Q: What is the target?

A: A PadR family transcriptional regulator from Saccharothrix saharensis, possibly just one domain of it. The binder is a nanobody. All structures and binding effects here are computed, not measured.

Q: The target sequence is: MTPHTRVVLAAVLANHARGEETYGSAVSTERGMYPATVIPILHRIEVLGWLTSRVESDDEWPGDRPRRRYYRPVPGYDARIRDALAEADRRRPLPTLAPLPAKRRTNPG

The starting nanobody is: QVQLQESGGGLVQAGGSLRLSCAASGSISSFANLTWYRQAPGKQREWVATMIRSGDTSYASSVEGRFTLSRDNAKNTVYLQMNSLKPEDTAVYYCNLGSPGREYWGQGTQVTVSS

A model of the two together, with the target as the first chain:
């Protein structure tokens, strides 16, 4: 599991623990990653069946920006993702896996 | 379009076993996840078990060790083997197949476990 993949999954789990879904530009802003890195990671994890996604509905979409794709863990897989991250961290700790700061939830689009 | 049909439900005494089947009208190997849910009268739908594309499985704590999820790609069928059944397992069981942008539900099969 690559460091970038670990960062993206950690962001998804943090949001999920708060009852929130995750979209690519939020991860980009919060974790300082290019969208060109984040979006393919989210897609690959969804293809594996770890995440599922939905496109923002007409009722949610304000119309003044592109529609978001919201990701969440597949039901019952949040625990498995958490275990995979813990195992990866035990083998090769990242220097910092800080909690997501609330002030970094911007929607750059 | 994929259609799902659950079967194998019925009445069984506590401690008994049932095997639920979910037959798909098309290939199941293309789906990212295969999931069973259940819903008892007057309760919210509850997640039971999930299999992802690799064949890895996850179970709700209430059924772990008693239920086993499997699939047969050649028959386009998902199975839920339910052992050591308890009255609290009584519910309608629903099969769900999911991928990016698509999700299909069966109509459900009733499981009733008598004490």
């Amino acid at each position: 599991m690559t460091p970038h993949t670990r960062v993206v999954l950690a962001a998804v789990l943090a949001n999920h623990a708060r009852g929130e879904e995750t979209y690519g530009s939020a991860v980009s802003t919060e974790r300082g990653m290019y969208p060109a890195t984040v979006i393919p990671i989210l897609h690959r994890i969804e293809v594996l069946g770890w995440l599922t996604s939905r496109v923002e509905s007409d009722d949610e979409w304000p119309g003044d920006r592109p529609r978001r794709r919201y990701y969440r863990p597949v039901p019952g897989y949040d625990a498995r993702i958490r275990d995979a991250l813990a195992e990866a961290d035990r083998r090769r700790p990242l220097p910092t896996l800080a909690p997501l700061p609330a002030k970094r939830r911007t929607n750059p689009g | 379009q994929v259609q799902l049909q659950e079967s194998g439900g019925g009445l069984v005494q506590a401690g008994g076993s049932l095997r639920l089947s979910c037959a798909a009208s098309g290939s199941i190997s293309s789906f990212a996840n295969l999931t069973w849910y259940r819903q008892a009268p007057g309760k919210q739908r509850e997640w039971v078990a999930t299999m992802i594309r690799s064949g890895d499985t996850s179970y709700a704590s209430s059924v772990e060790g008693r239920f086993t999820l499997s699939r047969d790609n050649a028959k386009n069928t998902v199975y839920l083997q339910m052992n050591s059944l308890k009255p609290e397992d009584t519910a309608v069981y629903y099969c769900n197949l999911g991928s990016p942008g698509r999700e299909y539900w069966g109509q459900g099969t009733q499981v009733t476990v008598s004490s």

Where is the site?

A: It spans the target's helical residues H43, E46, V47, L48, Y77 and R80, strand residues T52 and R72, and loop residues G49, W50, V74, P75 and G76. Numbering runs sequentially along each chain, not by an antibody scheme.

Q: Tell me plainly whether the first mutation, N33D in CDR1, helps or harms binding.

A: It harms predicted binding. The binder's N33 rests against the target's V74, whereas the aspartate variant has no reliable placement. A charge beside that nonpolar side chain may be costly.

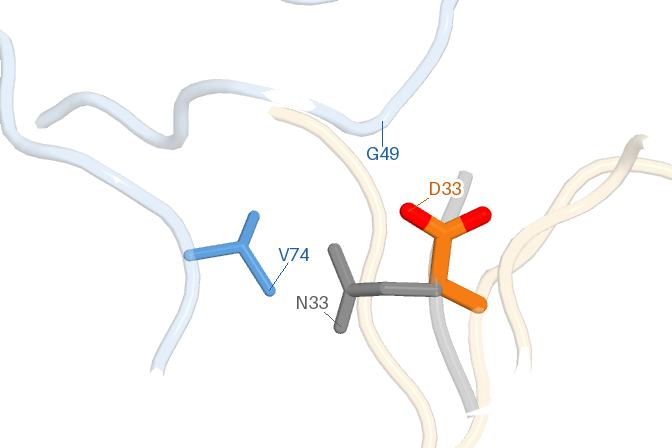
N33D overlaid on the earlier pose near target G49 and V74, with the old side chain gray, the new one orange and target residues blue. Here and below, any dashes link polar atoms that lie close in one sampled model; the text follows the consensus of the predictions, so the two can differ.

Q: With T50W in CDR2, does the binder become less sticky?

A: Yes, less sticky in the prediction. T50 touches the target's V74 and hydrogen bonds to the backbone of its P75. Tryptophan removes the hydroxyl and adds bulk, either of which could matter, but its pose is too uncertain to tell.

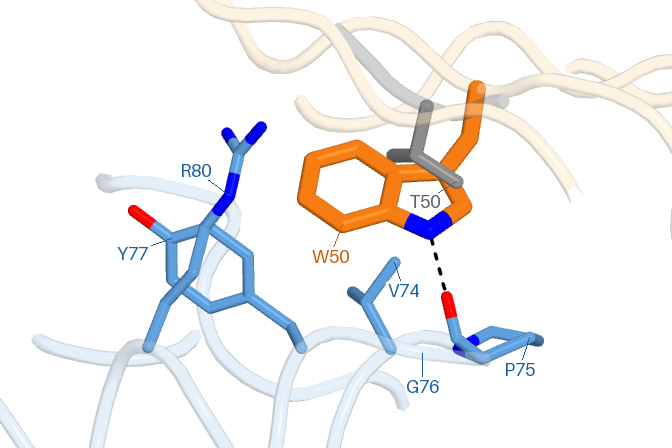
T50W with target V74, P75, G76, Y77 and R80.

Q: How does S58H, also in CDR2, alter the interaction?

A: The predicted interaction is about the same. S58 hydrogen bonds to the backbone of the target's G76. The histidine variant cannot be placed with confidence, so contacts do not explain the tie.

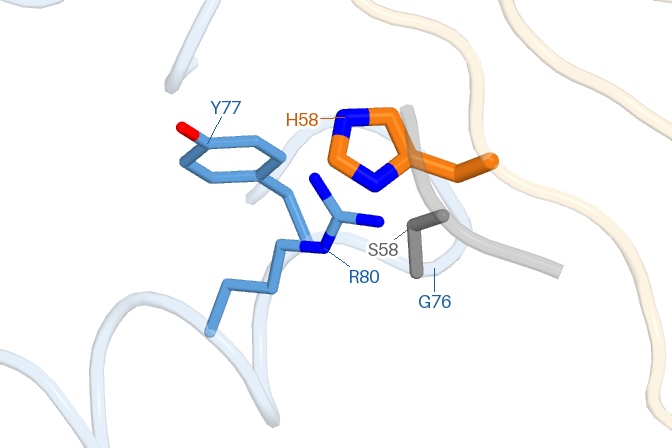
S58H with target G76, Y77 and R80.

Q: What would you expect from R53F in CDR2?

A: Expect roughly unchanged binding. Arginine hydrogen bonds to the backbone of the target's V47, while phenylalanine only grazes V47 and L48. That bond seems dispensable, and the starting nanobody remains the best design so far.

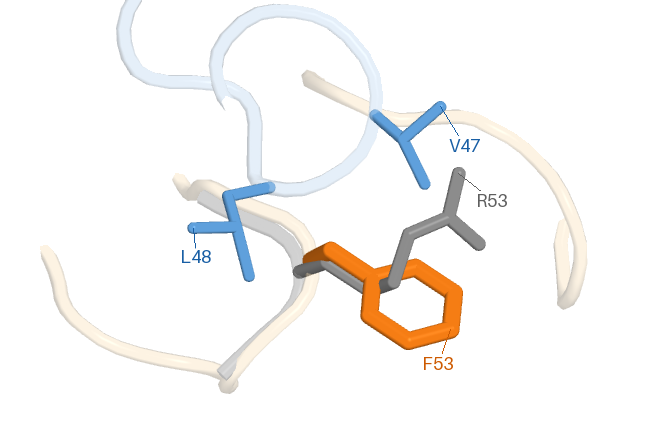
R53F with target V47 and L48.

Q: What is the impact of T35V in CDR1?

A: Predicted binding strength increases greatly, and this becomes the best design so far. Threonine has no consistent target contact, and valine just brushes the target's V74. Swapping a hydroxyl for a methyl may suit that nonpolar neighbor or settle the binder's own packing, but so faint a contact does not explain so large a gain.

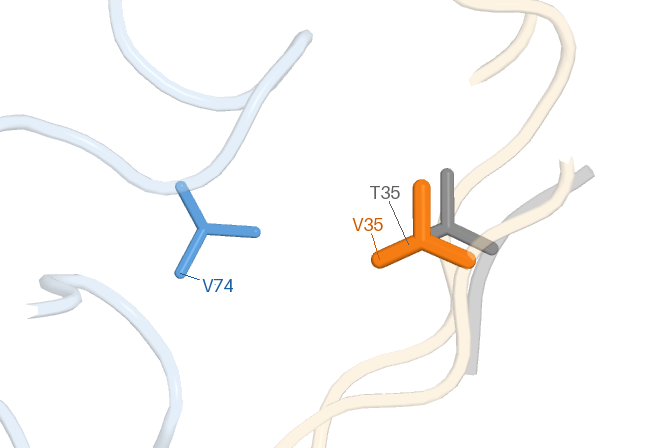
T35V with target V74.

Q: With V35 carried forward, does T57L in CDR2 help or harm?

A: Neither, really, in the prediction. Both residues hydrogen bond to the target's R80 through their own backbone, which plausibly makes the side chain unimportant. T57 stays.

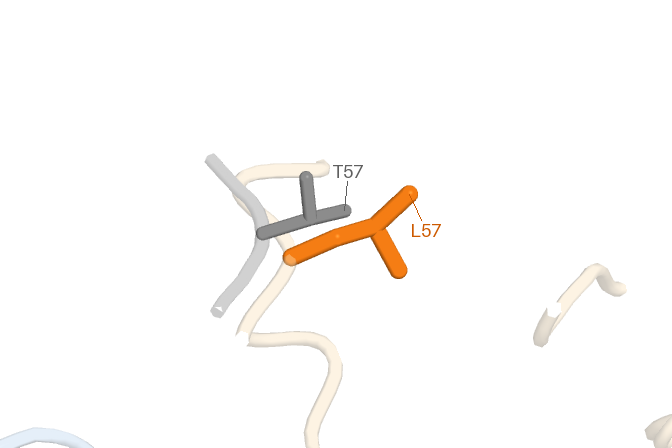
T57L, with no target residue close enough to be drawn.

Q: Does S58G make the binder less sticky?

A: Yes, it is modelled as less sticky. Serine's bond to the target's G76 backbone gives way to a faint touch on R80, and the binder's framework W47 loses its hydrogen bond to the target's P75 backbone. Glycine, flexible and lacking a side chain, may leave this region poorly supported.

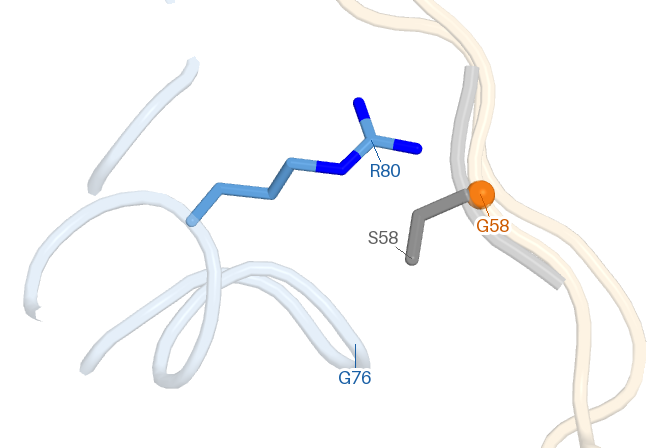
S58G with target G76 and R80.

Q: How does T50I alter the interaction?

A: The computed interaction is greatly diminished. Isoleucine lies against the target's V74 but cannot make threonine's hydrogen bond to the P75 backbone, and the binder's W47 loses its bond there too. Together with T50W, this suggests that a small hydroxyl side chain suits the position better than a larger hydrophobic one.

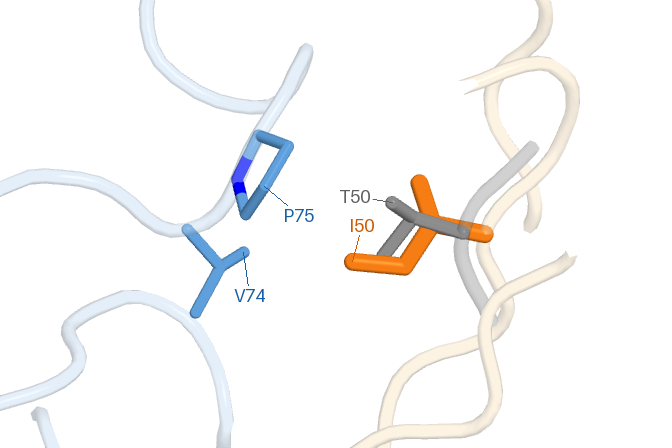
T50I with target V74 and P75.

Q: What would you expect from N33F?

A: Expect stronger binding, probably, and F33 joins V35 in the best design so far. Asparagine touches only the target's V74, while the ring covers both V74 and T52. The binder's E103 also gains a hydrogen bond to T52 and a salt bridge with the target's R72. Given the N33D result, this patch seems to prefer nonpolar surface to negative charge.

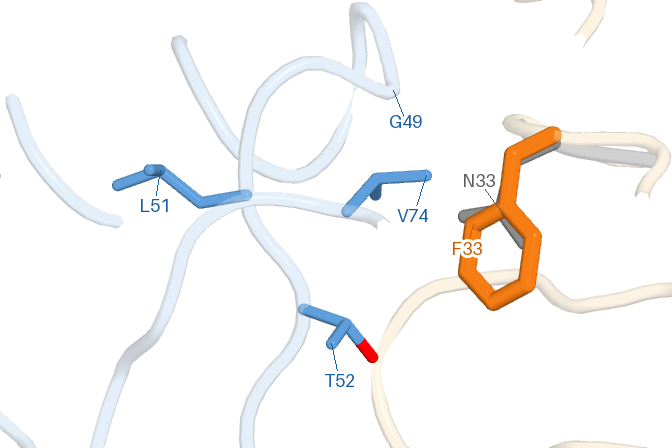
N33F with target G49, L51, T52 and V74.

Q: What is the impact of P100D in CDR3?

A: Predicted binding strength is essentially unaffected, so P100 stays. Proline sits against the target's E46 and V47, while aspartate makes no lasting contact and the pose shifts. The binder's V35 gains contact with the target's P75, and its T50 and D56 make new contacts with Y77, but its R53 and E103 lose hydrogen bonds to V47 and T52. These changes may cancel.

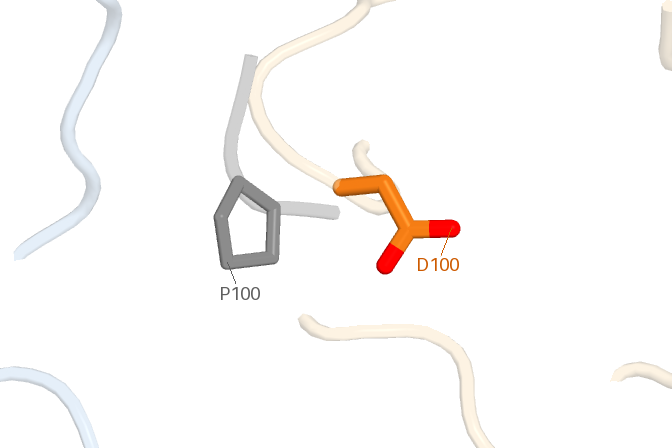
P100D, with the old binder overlaid on the new pose and no target residue close enough to be drawn.

Q: Does I52F in CDR2 help or harm?

A: It harms predicted binding badly. Isoleucine nestles against the target's G49 and Y77. Phenylalanine instead meets V74, G76, Y77 and R80, and the binder's V35 reaches P75, but its D56 loses a hydrogen bond to Y77. The ring may be too large to sit where isoleucine does, disturbing the polar contact nearby. Touching more residues need not mean fitting better.

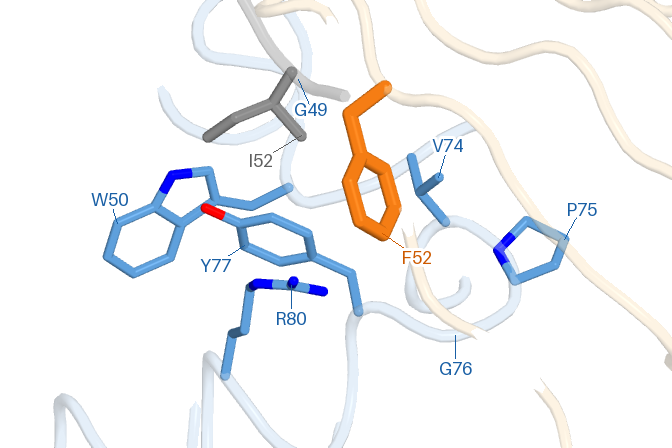
I52F with target G49, W50, V74, P75, G76, Y77 and R80.

Q: Does S58P make the binder less sticky?

A: No, it is predicted to become stickier, and P58 enters the best design so far. Proline trades serine's hydrogen bond to the target's G76 for close contact with G76, Y77 and R80, and the binder's D56 now leans on R80 as well. Its T57 loses the backbone bond to R80, and its E103 loses both links to T52 and R72. The compact, rigid ring apparently fits well enough to outweigh those losses.

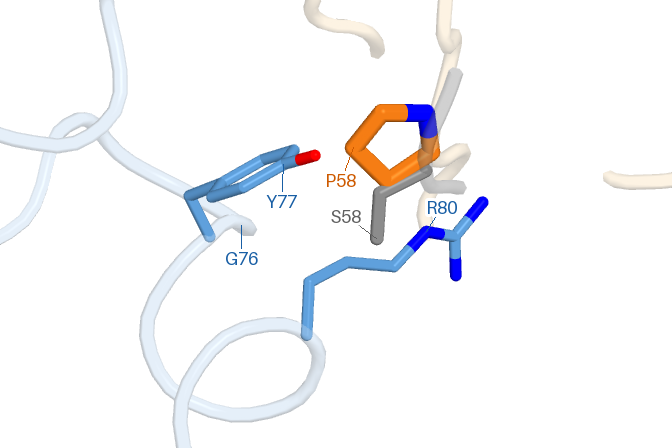
S58P with target G76, Y77 and R80.

Q: How does P58K then alter the interaction?

A: The modelled interaction is sharply diminished. Lysine keeps proline's contacts with the target's G76 and Y77, but brings a positive charge close to R80, which probably repels it. The binder's W47 loses its bond to P75, and its D56 no longer leans on R80. New contacts from its T50 and D56 to Y77, and from its G101 to E46, do not compensate.

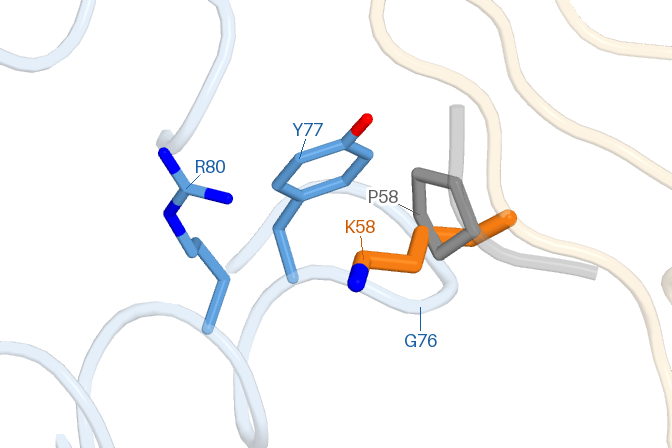
P58K with target G76, Y77 and R80.

Q: What would you expect from T57V?

A: Expect roughly unchanged binding, so T57 stays. Threonine and valine both only skim the target's R80. As with leucine, the side chain seems to contribute little.

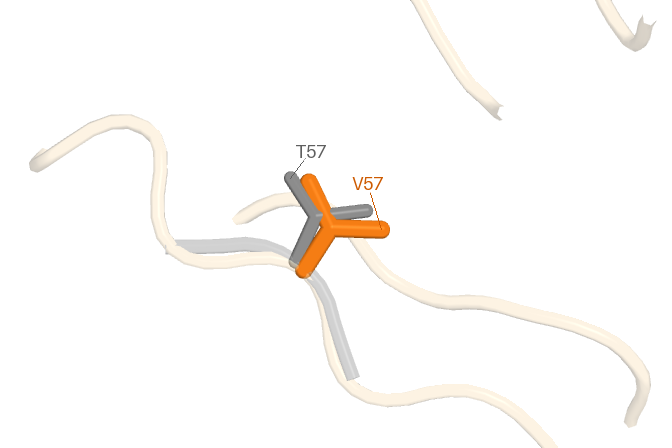
T57V, with no target residue close enough to be drawn.

Q: What is the impact of D56I in CDR2?

A: Predicted binding strength decreases greatly. Aspartate lies against the target's Y77 and R80, hydrogen bonding to the first and forming a salt bridge with the second. Isoleucine still touches R80 and bonds to Y77 through its own backbone, but the salt bridge is gone, which is the likely cost. The binder's P58 also loses contact with R80, and E103 regaining its links to T52 and R72 is no rescue.

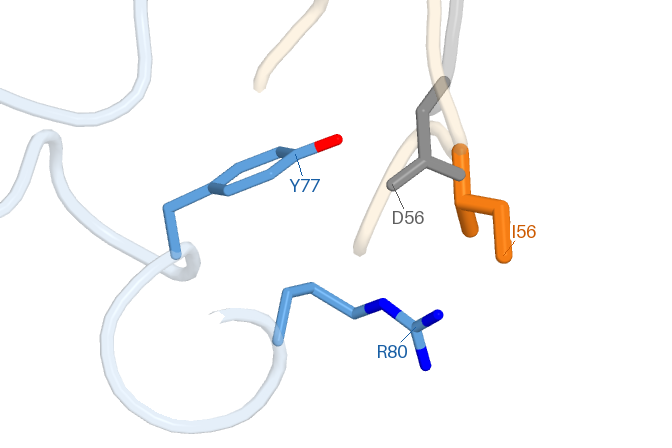
D56I with target Y77 and R80.

Q: Does D56L help or harm?

A: It harms predicted binding severely. Like isoleucine, leucine makes a backbone bond to the target's Y77 and touches R80 without pairing with its charge. The binder's V35 gains contact with P75 and its E103 bonds to T52, yet a different hydrophobic shape seems no substitute for aspartate.

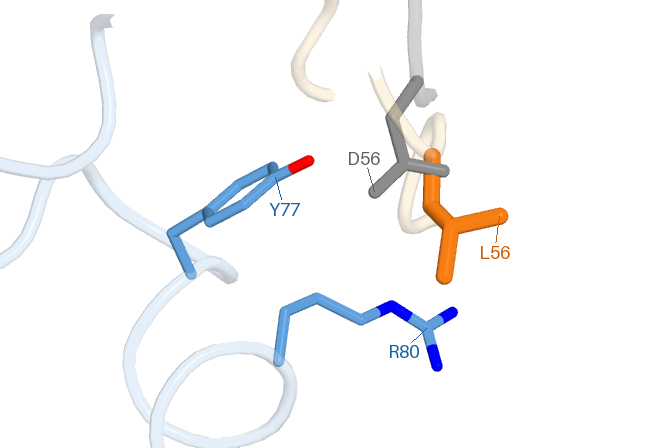
D56L with target Y77 and R80.

Q: Does D56Q make the binder less sticky?

A: Yes, far less sticky in the prediction. Glutamine keeps both the hydrogen bond and the packing with the target's Y77, but loses R80, as does the binder's P58. The binder's E103 again bonds to T52. Since even a polar replacement fares poorly, the negative charge, missing from all three variants, is probably what matters.

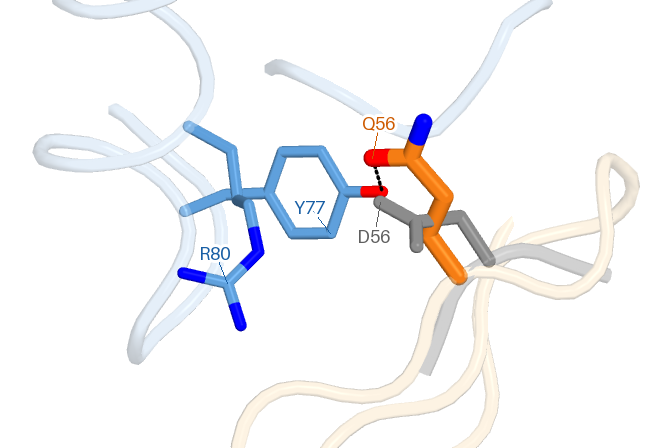
D56Q with target Y77 and R80.

Q: Which design is best overall?

A: The one carrying N33F, T35V and S58P. It is predicted to bind far better than the starting nanobody, with a confidently modelled interface. Its sequence is: QVQLQESGGGLVQAGGSLRLSCAASGSISSFAFLVWYRQAPGKQREWVATMIRSGDTPYASSVEGRFTLSRDNAKNTVYLQMNSLKPEDTAVYYCNLGSPGREYWGQGTQVTVSS

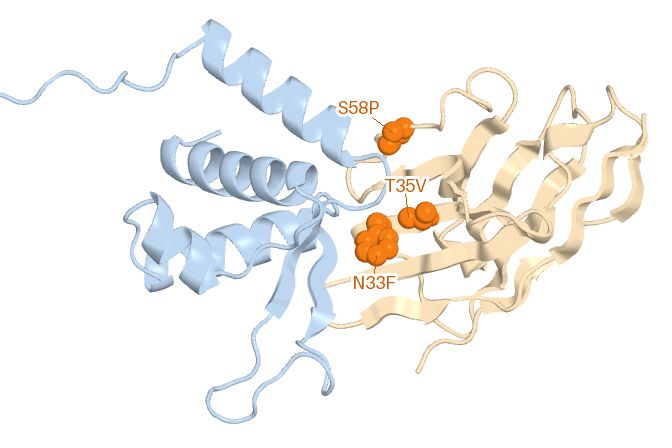
The whole final complex, with the target pale blue, the binder pale orange and the side chains that differ from the start as orange spheres.

Q: What does this target want from a binder?

A: The predictions favor a close fit around the target's stretch from V74 to R80. On the binder, that means a negative charge at 56 to pair with R80, a compact proline at 58 against G76, Y77 and R80, and isoleucine at 52 against G49 and Y77. They favor threonine at 50, which joins W47 in hydrogen bonding to the target's P75 backbone. They also favor an aromatic ring at 33 over the target's T52 and V74, and valine over threonine at 35, although contacts leave that large gain unexplained.

Binder positions 53, 57 and 100 tolerate the replacements tried. The predictions argue against neutralizing 56, putting lysine or glycine at 58, putting aspartate at 33, or placing larger hydrophobic side chains at 50 or 52.